The target is an EVE domain-containing protein.

Target sequence: MINYWMVSIPQSKYEIFIKNKDKQIEFTKKYQKRVKRIEVDDRIIIYIKDIKKWIMSATIISPAKSIIKSRWSDDITDYIYGVNLNIDKKLDESDAIDATYIAPSLEYLKKWLPYHWELAFYESMHILSSRDFKLIESEMNRG

Starting binder sequence: SLKYVEDEDDEDLLNMIKKIYEEAGMSIKEIFYIIKDVDGITDEEFEEEYGESDDNEPNADRDYMQTLNKMKKIFAEYLEELENQ

Structure prediction before any mutation:
């Protein structure tokens, strides 16, 4: 069974992620339970909190692993899990999908709508229904 | 000093609340009164309803209630700190 994940990060961490050759997403201990359920071939969408846009879809190519040194923080005790991705679709920021226009169609956001839905995405890691994930990814492919 | 702001994600939540209501022209105190009126559940009620539901299934209702409760705690604490400056 494939899980559909959304990772919500600030733009500064996305820039670190994309600059490095190994495409690694990092998580703090807070997310340990969710991270341990990640499996190879699970799908992931990257949401940039600062601009409220989806910018990437990817496939997870490694199980979660302990990391000794974080790329996202000088304090290794904060970020202790890493997961490697293979990029499926990457958009430039100017072409990234503005979540404002898609939010009314998402099952995940039903109770938030019509107002303040961006608060639902404040944490780093979310699981989506396959329907919501595929809706977002289809918008990325229409460009 | 803000005990409910435990990590960077919680800081993001607080800043998002401030930004949203500043764009609507509300002061921080007005935002608190609106959040205070939002129905929530006690920690006991949350644990009974959503406690160990930890499957790989989406649970948007649980996530919604958890975020509301966190918002109420963070924002109440933040306003109290401002009053003590």
């Amino acid at each position: 069974m494939i899980n559909y994940w959304m990772v919500s990060i600030p733009q500064s961490k996305y820039e670190i992620f994309i600059k490095n050759k190994d495409k690694q997403i990092e998580f703090t201990k807070k997310y340990q339970k969710r991270v341990k359920r990640i499996e190879v071939d699970d799908r992931i969408i990257i949401y940039i909190k600062d601009i409220k846009k989806w910018i990437m879809s990817a496939t997870i190519i490694s199980p979660a692993k302990s990391i000794i040194k974080s790329r996202w923080s000088d304090d290794i005790t904060d970020y202790i899990y890493g997961v490697n991705l293979n990029i499926d679709k990457k958009l430039d920021e100017s072409d990234a999908i503005d979540a404002t226009y898609i939010a009314p169609s998402l099952e995940y956001l039903k109770k938030w709508l019509p107002y303040h839905w961006e608060l639902a995405f404040y944490e780093s890691m979310h699981i989506l229904s396959s329907r919501d994930f595929k809706l977002i990814e289809s918008e990325m492919n229409r460009g | 000093s803000l005990k409910y702001v435990e990590d960077e994600d919680d800081e993001d939540l607080l800043n998002m609340i401030k930004k949203i209501y500043e764009e609507a022209g509300m002061s921080i105190k007005e935002i608190f009164y609106i959040i205070k009126d939002v129905d929530g559940i006690t920690d006991e009620e949350f644990e009974e309803e959503y406690g160990e539901s930890d499957d790989n299934e989406p649970n948007a209702d649980r996530d919604y209630m958890q975020t509301l409760n966190k918002m109420k705690k963070i924002f109440a604490e933040y306003l109290e700190e401002l009053e003590n400056q």

All structures and binding changes here are computed predictions, and none has been checked by measurement.

Evaluated Asp61→Gln in binder helix 4. This design is predicted to bind about as strongly as the starting binder, which remains the current lead. Asp61 packs against target Lys111, whereas Gln only grazes it, and binder Asp12 gains packing against target Lys49. The charge at position 61 seems dispensable in this setting.

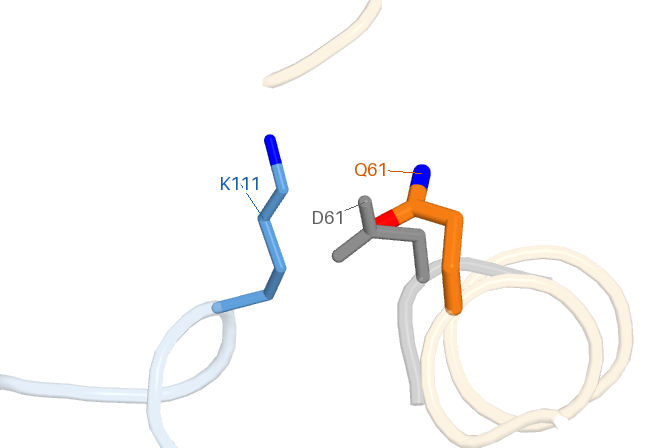
Asp61→Gln beside target Lys111, with the old side chain in gray, the new one in orange and target residues in blue. In every panel, a dashed line is a polar contact in that particular model; the text follows the consensus of the predictions, so the two can differ.

Here's what Tyr64→Asp in helix 4 does to the binder: it lowers predicted affinity. Tyr64 lies against target Lys111 and Trp112, while Asp offers a hydrogen bond to Trp112 instead. Binder Asp7 also gains a hydrogen bond to target Thr28, but these polar contacts apparently cannot replace the broad surface of an aromatic ring.

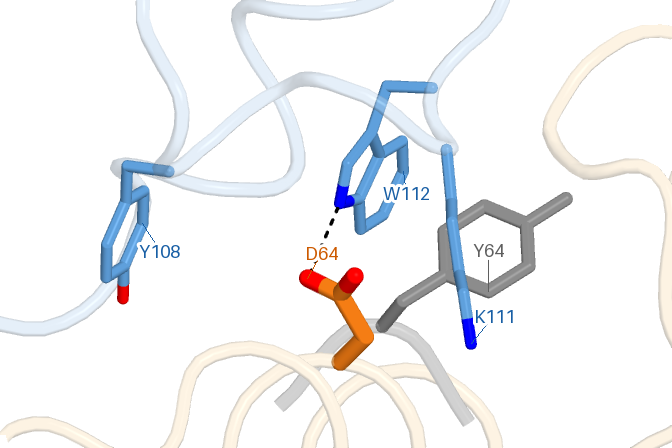
Tyr64→Asp with target Tyr108, Lys111 and Trp112.

Variant Asp9→Ser, in binder helix 1, is predicted to be affinity-lowering. Asp9 forms a salt bridge with target Lys49, hydrogen-bonds to Tyr31 and Ser124, and packs against Tyr122 and Glu123. The short, neutral Ser merely brushes Tyr122. The pose shifts, and binder Glu8 leaves target Lys13 and Tyr79 for Lys30 and Tyr31, suggesting that Asp9 holds this end of the helix in register.

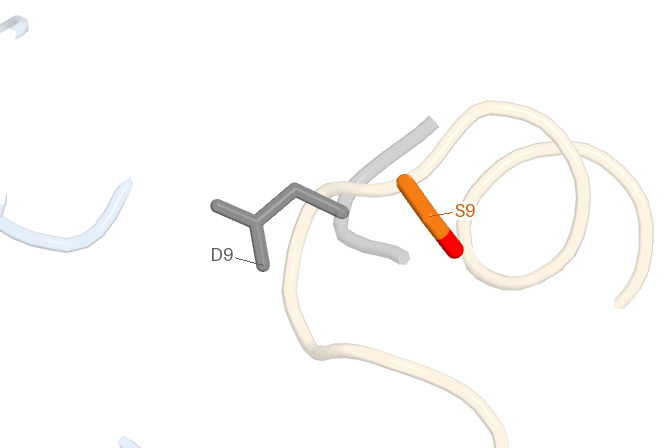
Asp9→Ser, with the old binder laid onto the new pose and no target residue near enough to draw.

A change is made to a binder loop: Glu57→Asn. The predicted outcome for binding is a steep decline. Glu57 makes only glancing contact with target Ile127, yet the Asn design cannot be placed on the target with confidence. That light contact does not explain so large a loss.

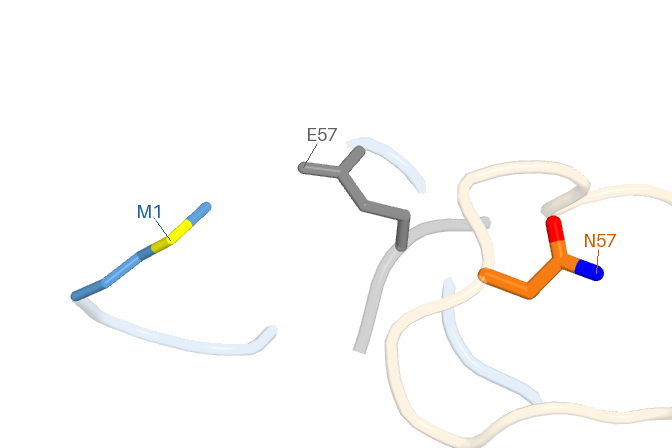
Glu57→Asn laid onto the earlier design's pose, with target Met1.

Evaluated Ile34→Leu in binder helix 2. This design is predicted to bind more strongly than the current lead and takes its place. Neither residue touches the target consistently, so the contacts do not explain the gain. Leucine generally suits a helix better than the β-branched isoleucine, which may help the binder's own fold.

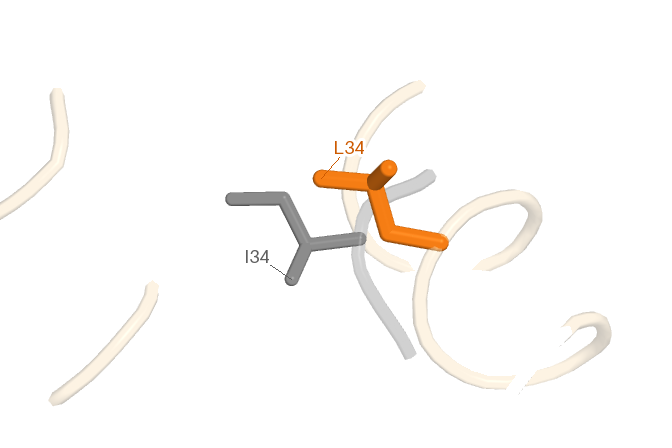
Ile34→Leu, with no target residue close enough to draw.

Here's what Asp63→Val in helix 4 does to the new lead: it leaves predicted affinity about unchanged. Val loses the hydrogen bond to target Tyr108 but still packs against it. New contacts may compensate: binder Asn56 hydrogen-bonds to target Arg37, and binder Ala60 and Thr67 meet target Lys110 and Leu119, respectively. The lead keeps Asp63.

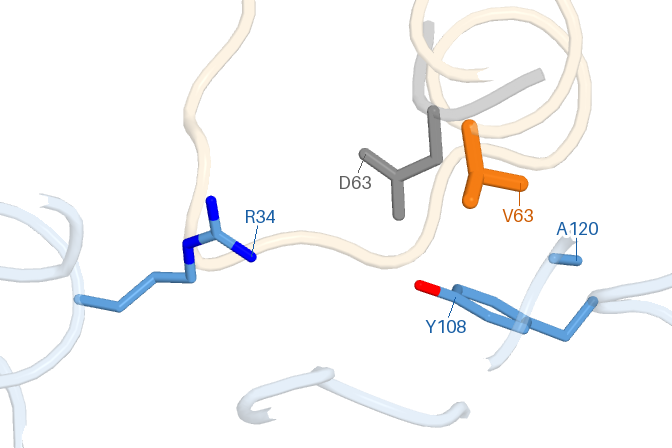
Asp63→Val with target Arg34, Tyr108 and Ala120.

Variant Asp9→Ser, now on the binder carrying Leu34, is predicted to be strongly affinity-lowering. The mutation again removes the carboxylate that links target Tyr31, Lys49 and Ser124, and this time no reliable pose emerges. Leu34 does not appear to make that polar network any less necessary.

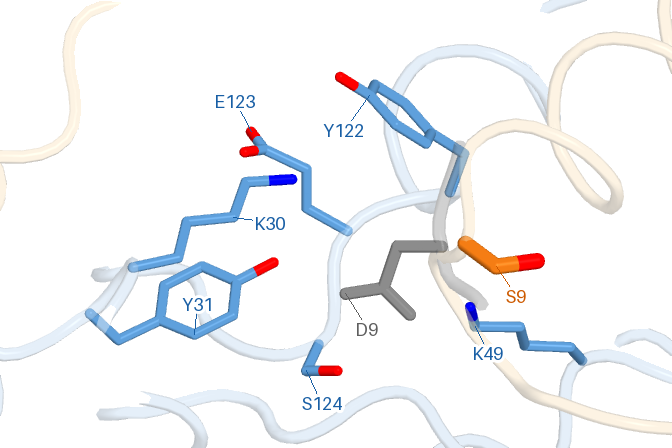
Asp9→Ser laid onto the earlier design's pose, with target Lys30, Tyr31, Lys49, Tyr122, Glu123 and Ser124.

A change is made to the binder: Glu57→Leu. The predicted outcome for binding is an improvement. Where Glu skims target Ile127, Leu packs against both Ile127 and Arg37, probably because a nonpolar side chain suits the isoleucine and the hydrocarbon stem of the arginine. Binder Tyr33 and Leu34 now reach target Leu113 and His116, respectively, and binder Glu52 gains a backbone hydrogen bond with target Lys33, although binder Asn56 and Pro58 give up some packing. This design, with Leu34 and Leu57, becomes the current lead.

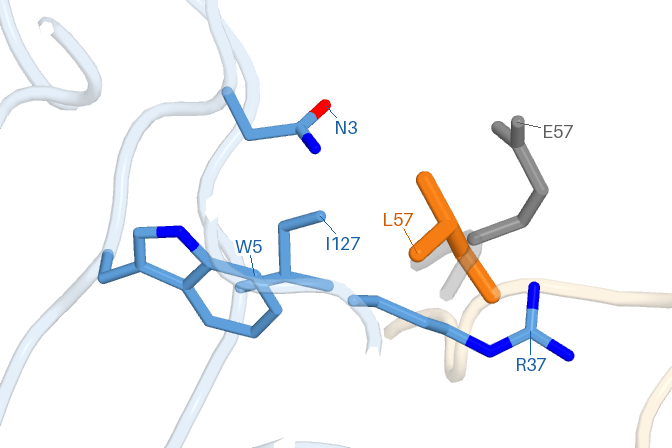
Glu57→Leu, with the old binder laid onto the new pose, beside target Asn3, Trp5, Arg37 and Ile127.

Evaluated Asp54→Glu in the same binder loop. This design is predicted to bind far more weakly than the current lead. Asp54 has a salt bridge with target Lys33 and a backbone hydrogen bond with Arg37, while Glu holds no lasting contact. Packing by binder Tyr33 and Pro58 also suffers. Since the charge is unchanged, the extra length is the likely problem.

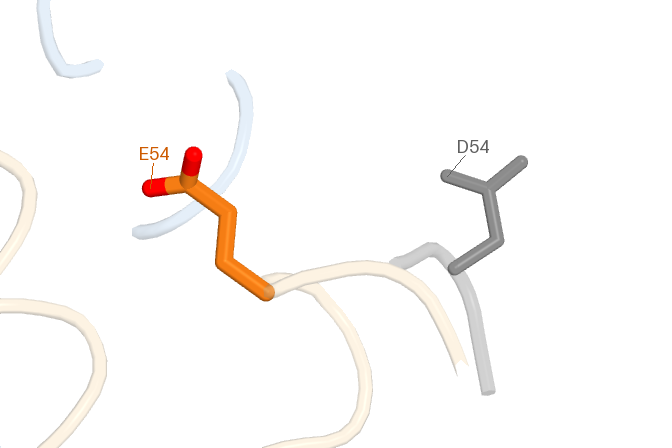
Asp54→Glu, with the old binder laid onto the new pose and no target residue within drawing range.

Here's what Asp9→Glu does to the binder: it lowers predicted affinity. Glu keeps the hydrogen bonds to target Tyr31 and Ser124, but its salt bridge moves from Lys49 to Lys30, which binder Asp10 loses as a partner. Like charges also draw close, with binder Arg62 near target Arg34 and binder Asp63 near target Glu123. The longer acid seems to disturb the charge pairing.

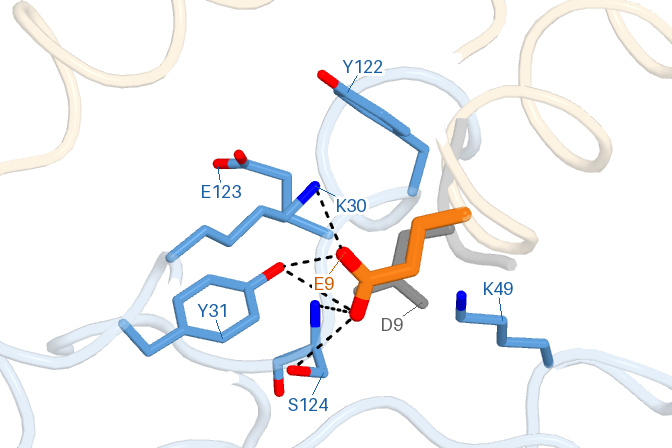
Asp9→Glu with target Lys30, Tyr31, Lys49, Tyr122, Glu123 and Ser124.

Variant Ala60→Ser, in binder helix 4, is predicted to be sharply affinity-lowering. Ala60 rests against target Tyr108, and the Ser design has no dependable placement. A hydroxyl may be costly to bury where a methyl group fits.

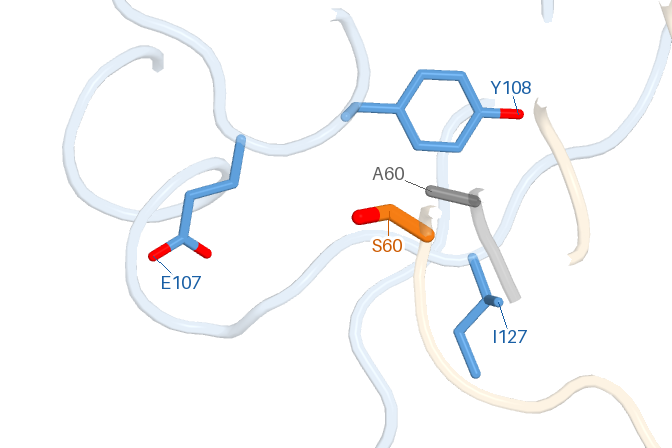
Ala60→Ser with target Glu107, Tyr108 and Ile127.

A change is made to the binder: Leu57→Val. The expected outcome for binding is a large decline. Leu's packing against target Arg37 and Ile127 dwindles to a light touch on Arg37. The pose moves, and binder Glu52 loses its bonds to target Lys33 and Arg34. Being nonpolar is apparently not enough, as Val probably lacks the reach.

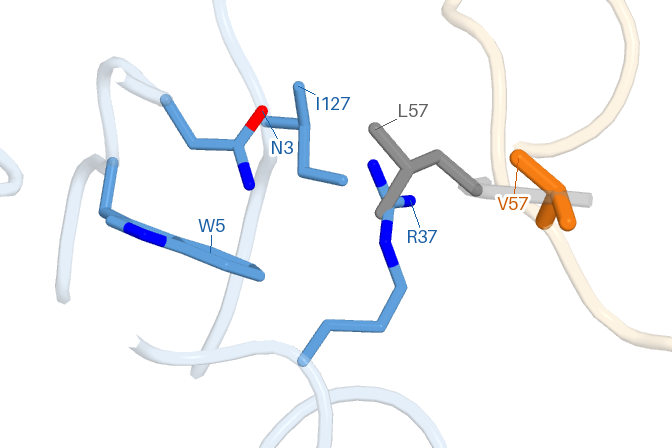
Leu57→Val with target Asn3, Trp5, Arg37 and Ile127.

Evaluated Glu23→Lys in binder helix 1. This design is predicted to bind much more weakly than the current lead. Neither side chain has a stable target contact, so direct contacts give no explanation. Still, the pose shifts, separating binder Asp10, Tyr33 and Leu34 from target Lys30, Leu113 and His116, respectively. The charge reversal might weaken attraction to a site rich in lysine and arginine, or unsettle the binder itself.

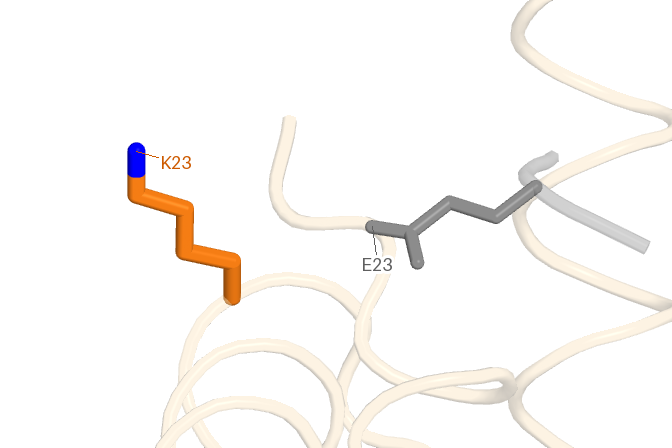
Glu23→Lys, with the old binder laid onto the new pose and no target residue near enough to show.

Here's what Leu57→Pro does to the binder: it greatly lowers predicted affinity. Pro loses the packing against target Ile127 and only grazes Arg37. In the altered pose, binder Asp54 loses its backbone hydrogen bond with target Arg37, and the helix 2 contacts disappear. Like Val, Pro is probably too short, and its ring may also constrain the loop.

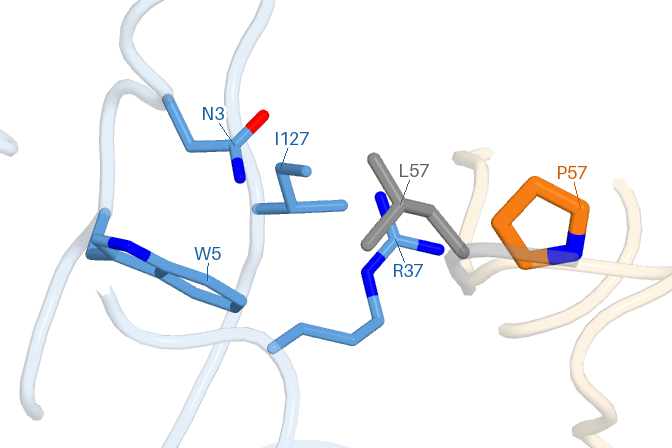
Leu57→Pro with target Asn3, Trp5, Arg37 and Ile127.

Variant Glu8→Asp, in binder helix 1, is computed to be strongly affinity-lowering. Glu8 forms a salt bridge with target Lys13 and a hydrogen bond with Tyr79. With Asp, the binder's position becomes uncertain, perhaps because the shorter acid cannot reach those partners.

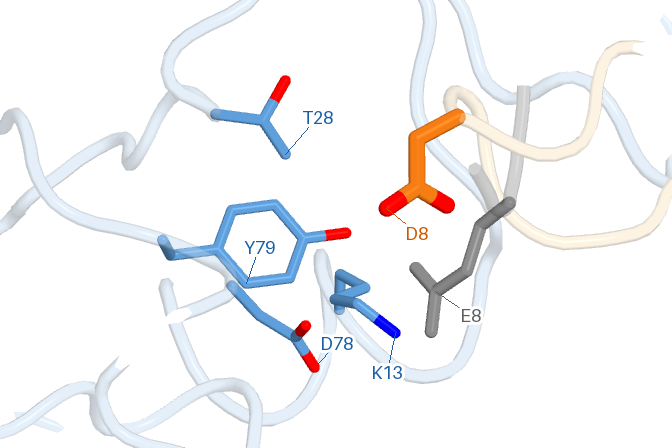
Glu8→Asp with target Lys13, Thr28, Asp78 and Tyr79.

A change is made to the binder: Ala60→Val. The modelled outcome for binding is a large decline. Ala's contact with target Tyr108 is lost, and Val finds no steady partner. The binder shifts, bringing its Leu34 onto target Trp112 but pulling its Tyr33 and Pro58 off target Leu113 and Ile127. Together with the Ser result, this suggests a snug site that needs a small, nonpolar residue.

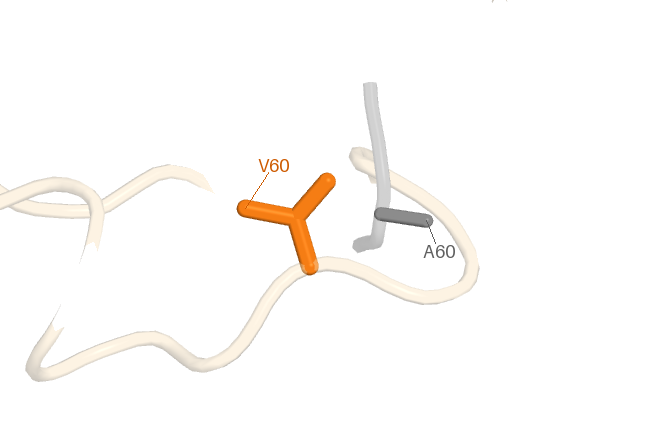
Ala60→Val, with the old binder laid onto the new pose and no target residue close enough to draw.

Evaluated Met71→Asn in binder helix 4. This design is predicted to bind far more weakly than the current lead. Met71 packs against target Leu119, while Asn only skims Leu119 and Trp112. The pose changes and helix 2 loses its contacts. A short, polar amide likely covers this hydrophobic patch poorly.

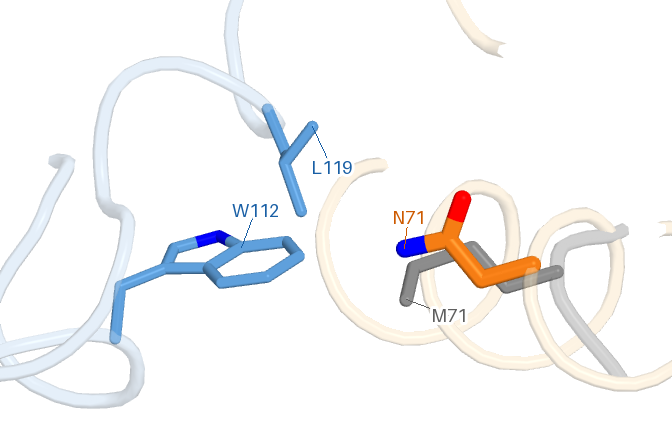
Met71→Asn with target Trp112 and Leu119.

Here's what Asp10→Glu in helix 1 does to the binder: it sharply lowers predicted affinity. Asp10 forms a salt bridge with target Lys30, and the Glu design yields no trustworthy pose. As at binder positions 9 and 54, the placement of the carboxylate seems to matter along with its charge.

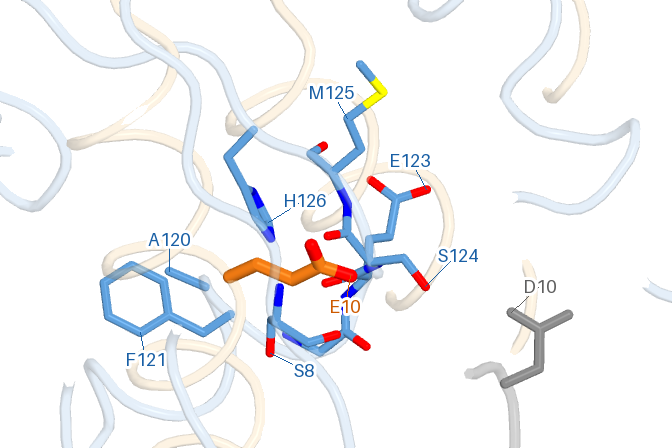
Asp10→Glu laid onto the earlier design's pose, with target Ser8 and Ala120 through His126.

Variant Glu8→Ile is predicted to be strongly affinity-lowering. Ile can form neither the salt bridge to target Lys13 nor the hydrogen bond to Tyr79, and the binder cannot be placed reliably. With Asp also faring badly here, the position appears to need both charge and length.

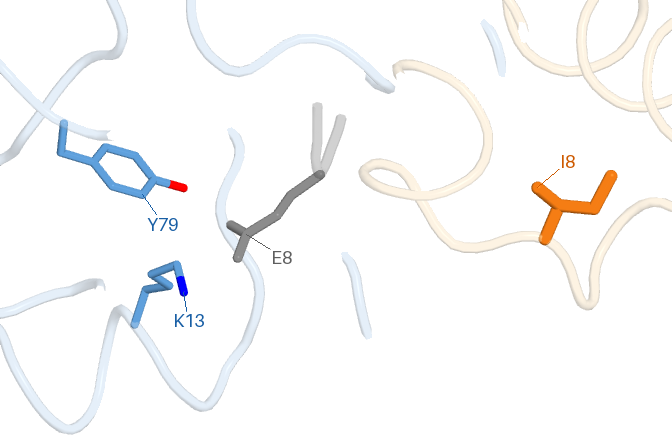
Glu8→Ile laid onto the earlier design's pose, with target Lys13 and Tyr79.

The best design overall carries Ile34→Leu and Glu57→Leu. It is predicted to bind far better than the starting binder, and its interface is modelled with confidence.

Final binder sequence: SLKYVEDEDDEDLLNMIKKIYEEAGMSIKEIFYLIKDVDGITDEEFEEEYGESDDNLPNADRDYMQTLNKMKKIFAEYLEELENQ

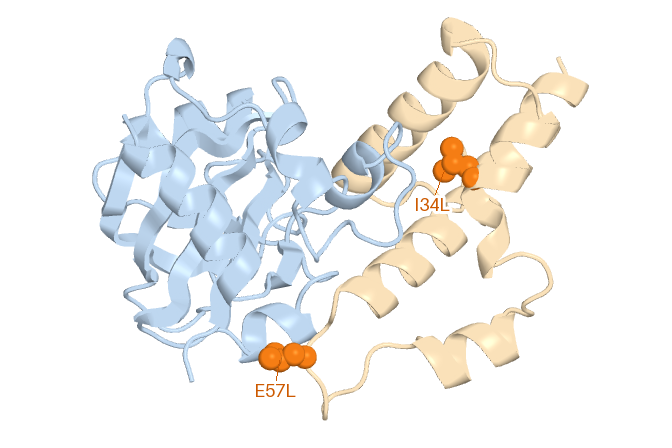
The whole final complex, with the target in pale blue, the binder in pale orange and the side chains that differ from the start as orange spheres.

Against this target, the predictions favor precisely sized acids at the start of binder helix 1: Glu8 for target Lys13 and Tyr79, Asp9 for target Tyr31, Lys49 and Ser124, and Asp10 for target Lys30. In the binder loop, they favor Asp54 for target Lys33, and a nonpolar residue with leucine's reach at position 57 for target Arg37 and Ile127.

Along binder helix 4, they favor the small Ala60 against target Tyr108, the aromatic Tyr64 against target Lys111 and Trp112, and the long, hydrophobic Met71 against target Leu119. Binder positions 61 and 63 tolerate Gln and Val, respectively. In helix 2, Leu is preferred to Ile at position 34, possibly for an indirect reason.

The predictions argue against swapping Asp and Glu at binder positions 8, 9, 10 and 54, removing the charge at 8 or 9, and using a short residue at 57. They also disfavor added bulk or polarity at 60, small polar residues at 64 or 71, and a lysine at 23, even though that position has no steady contact with the target.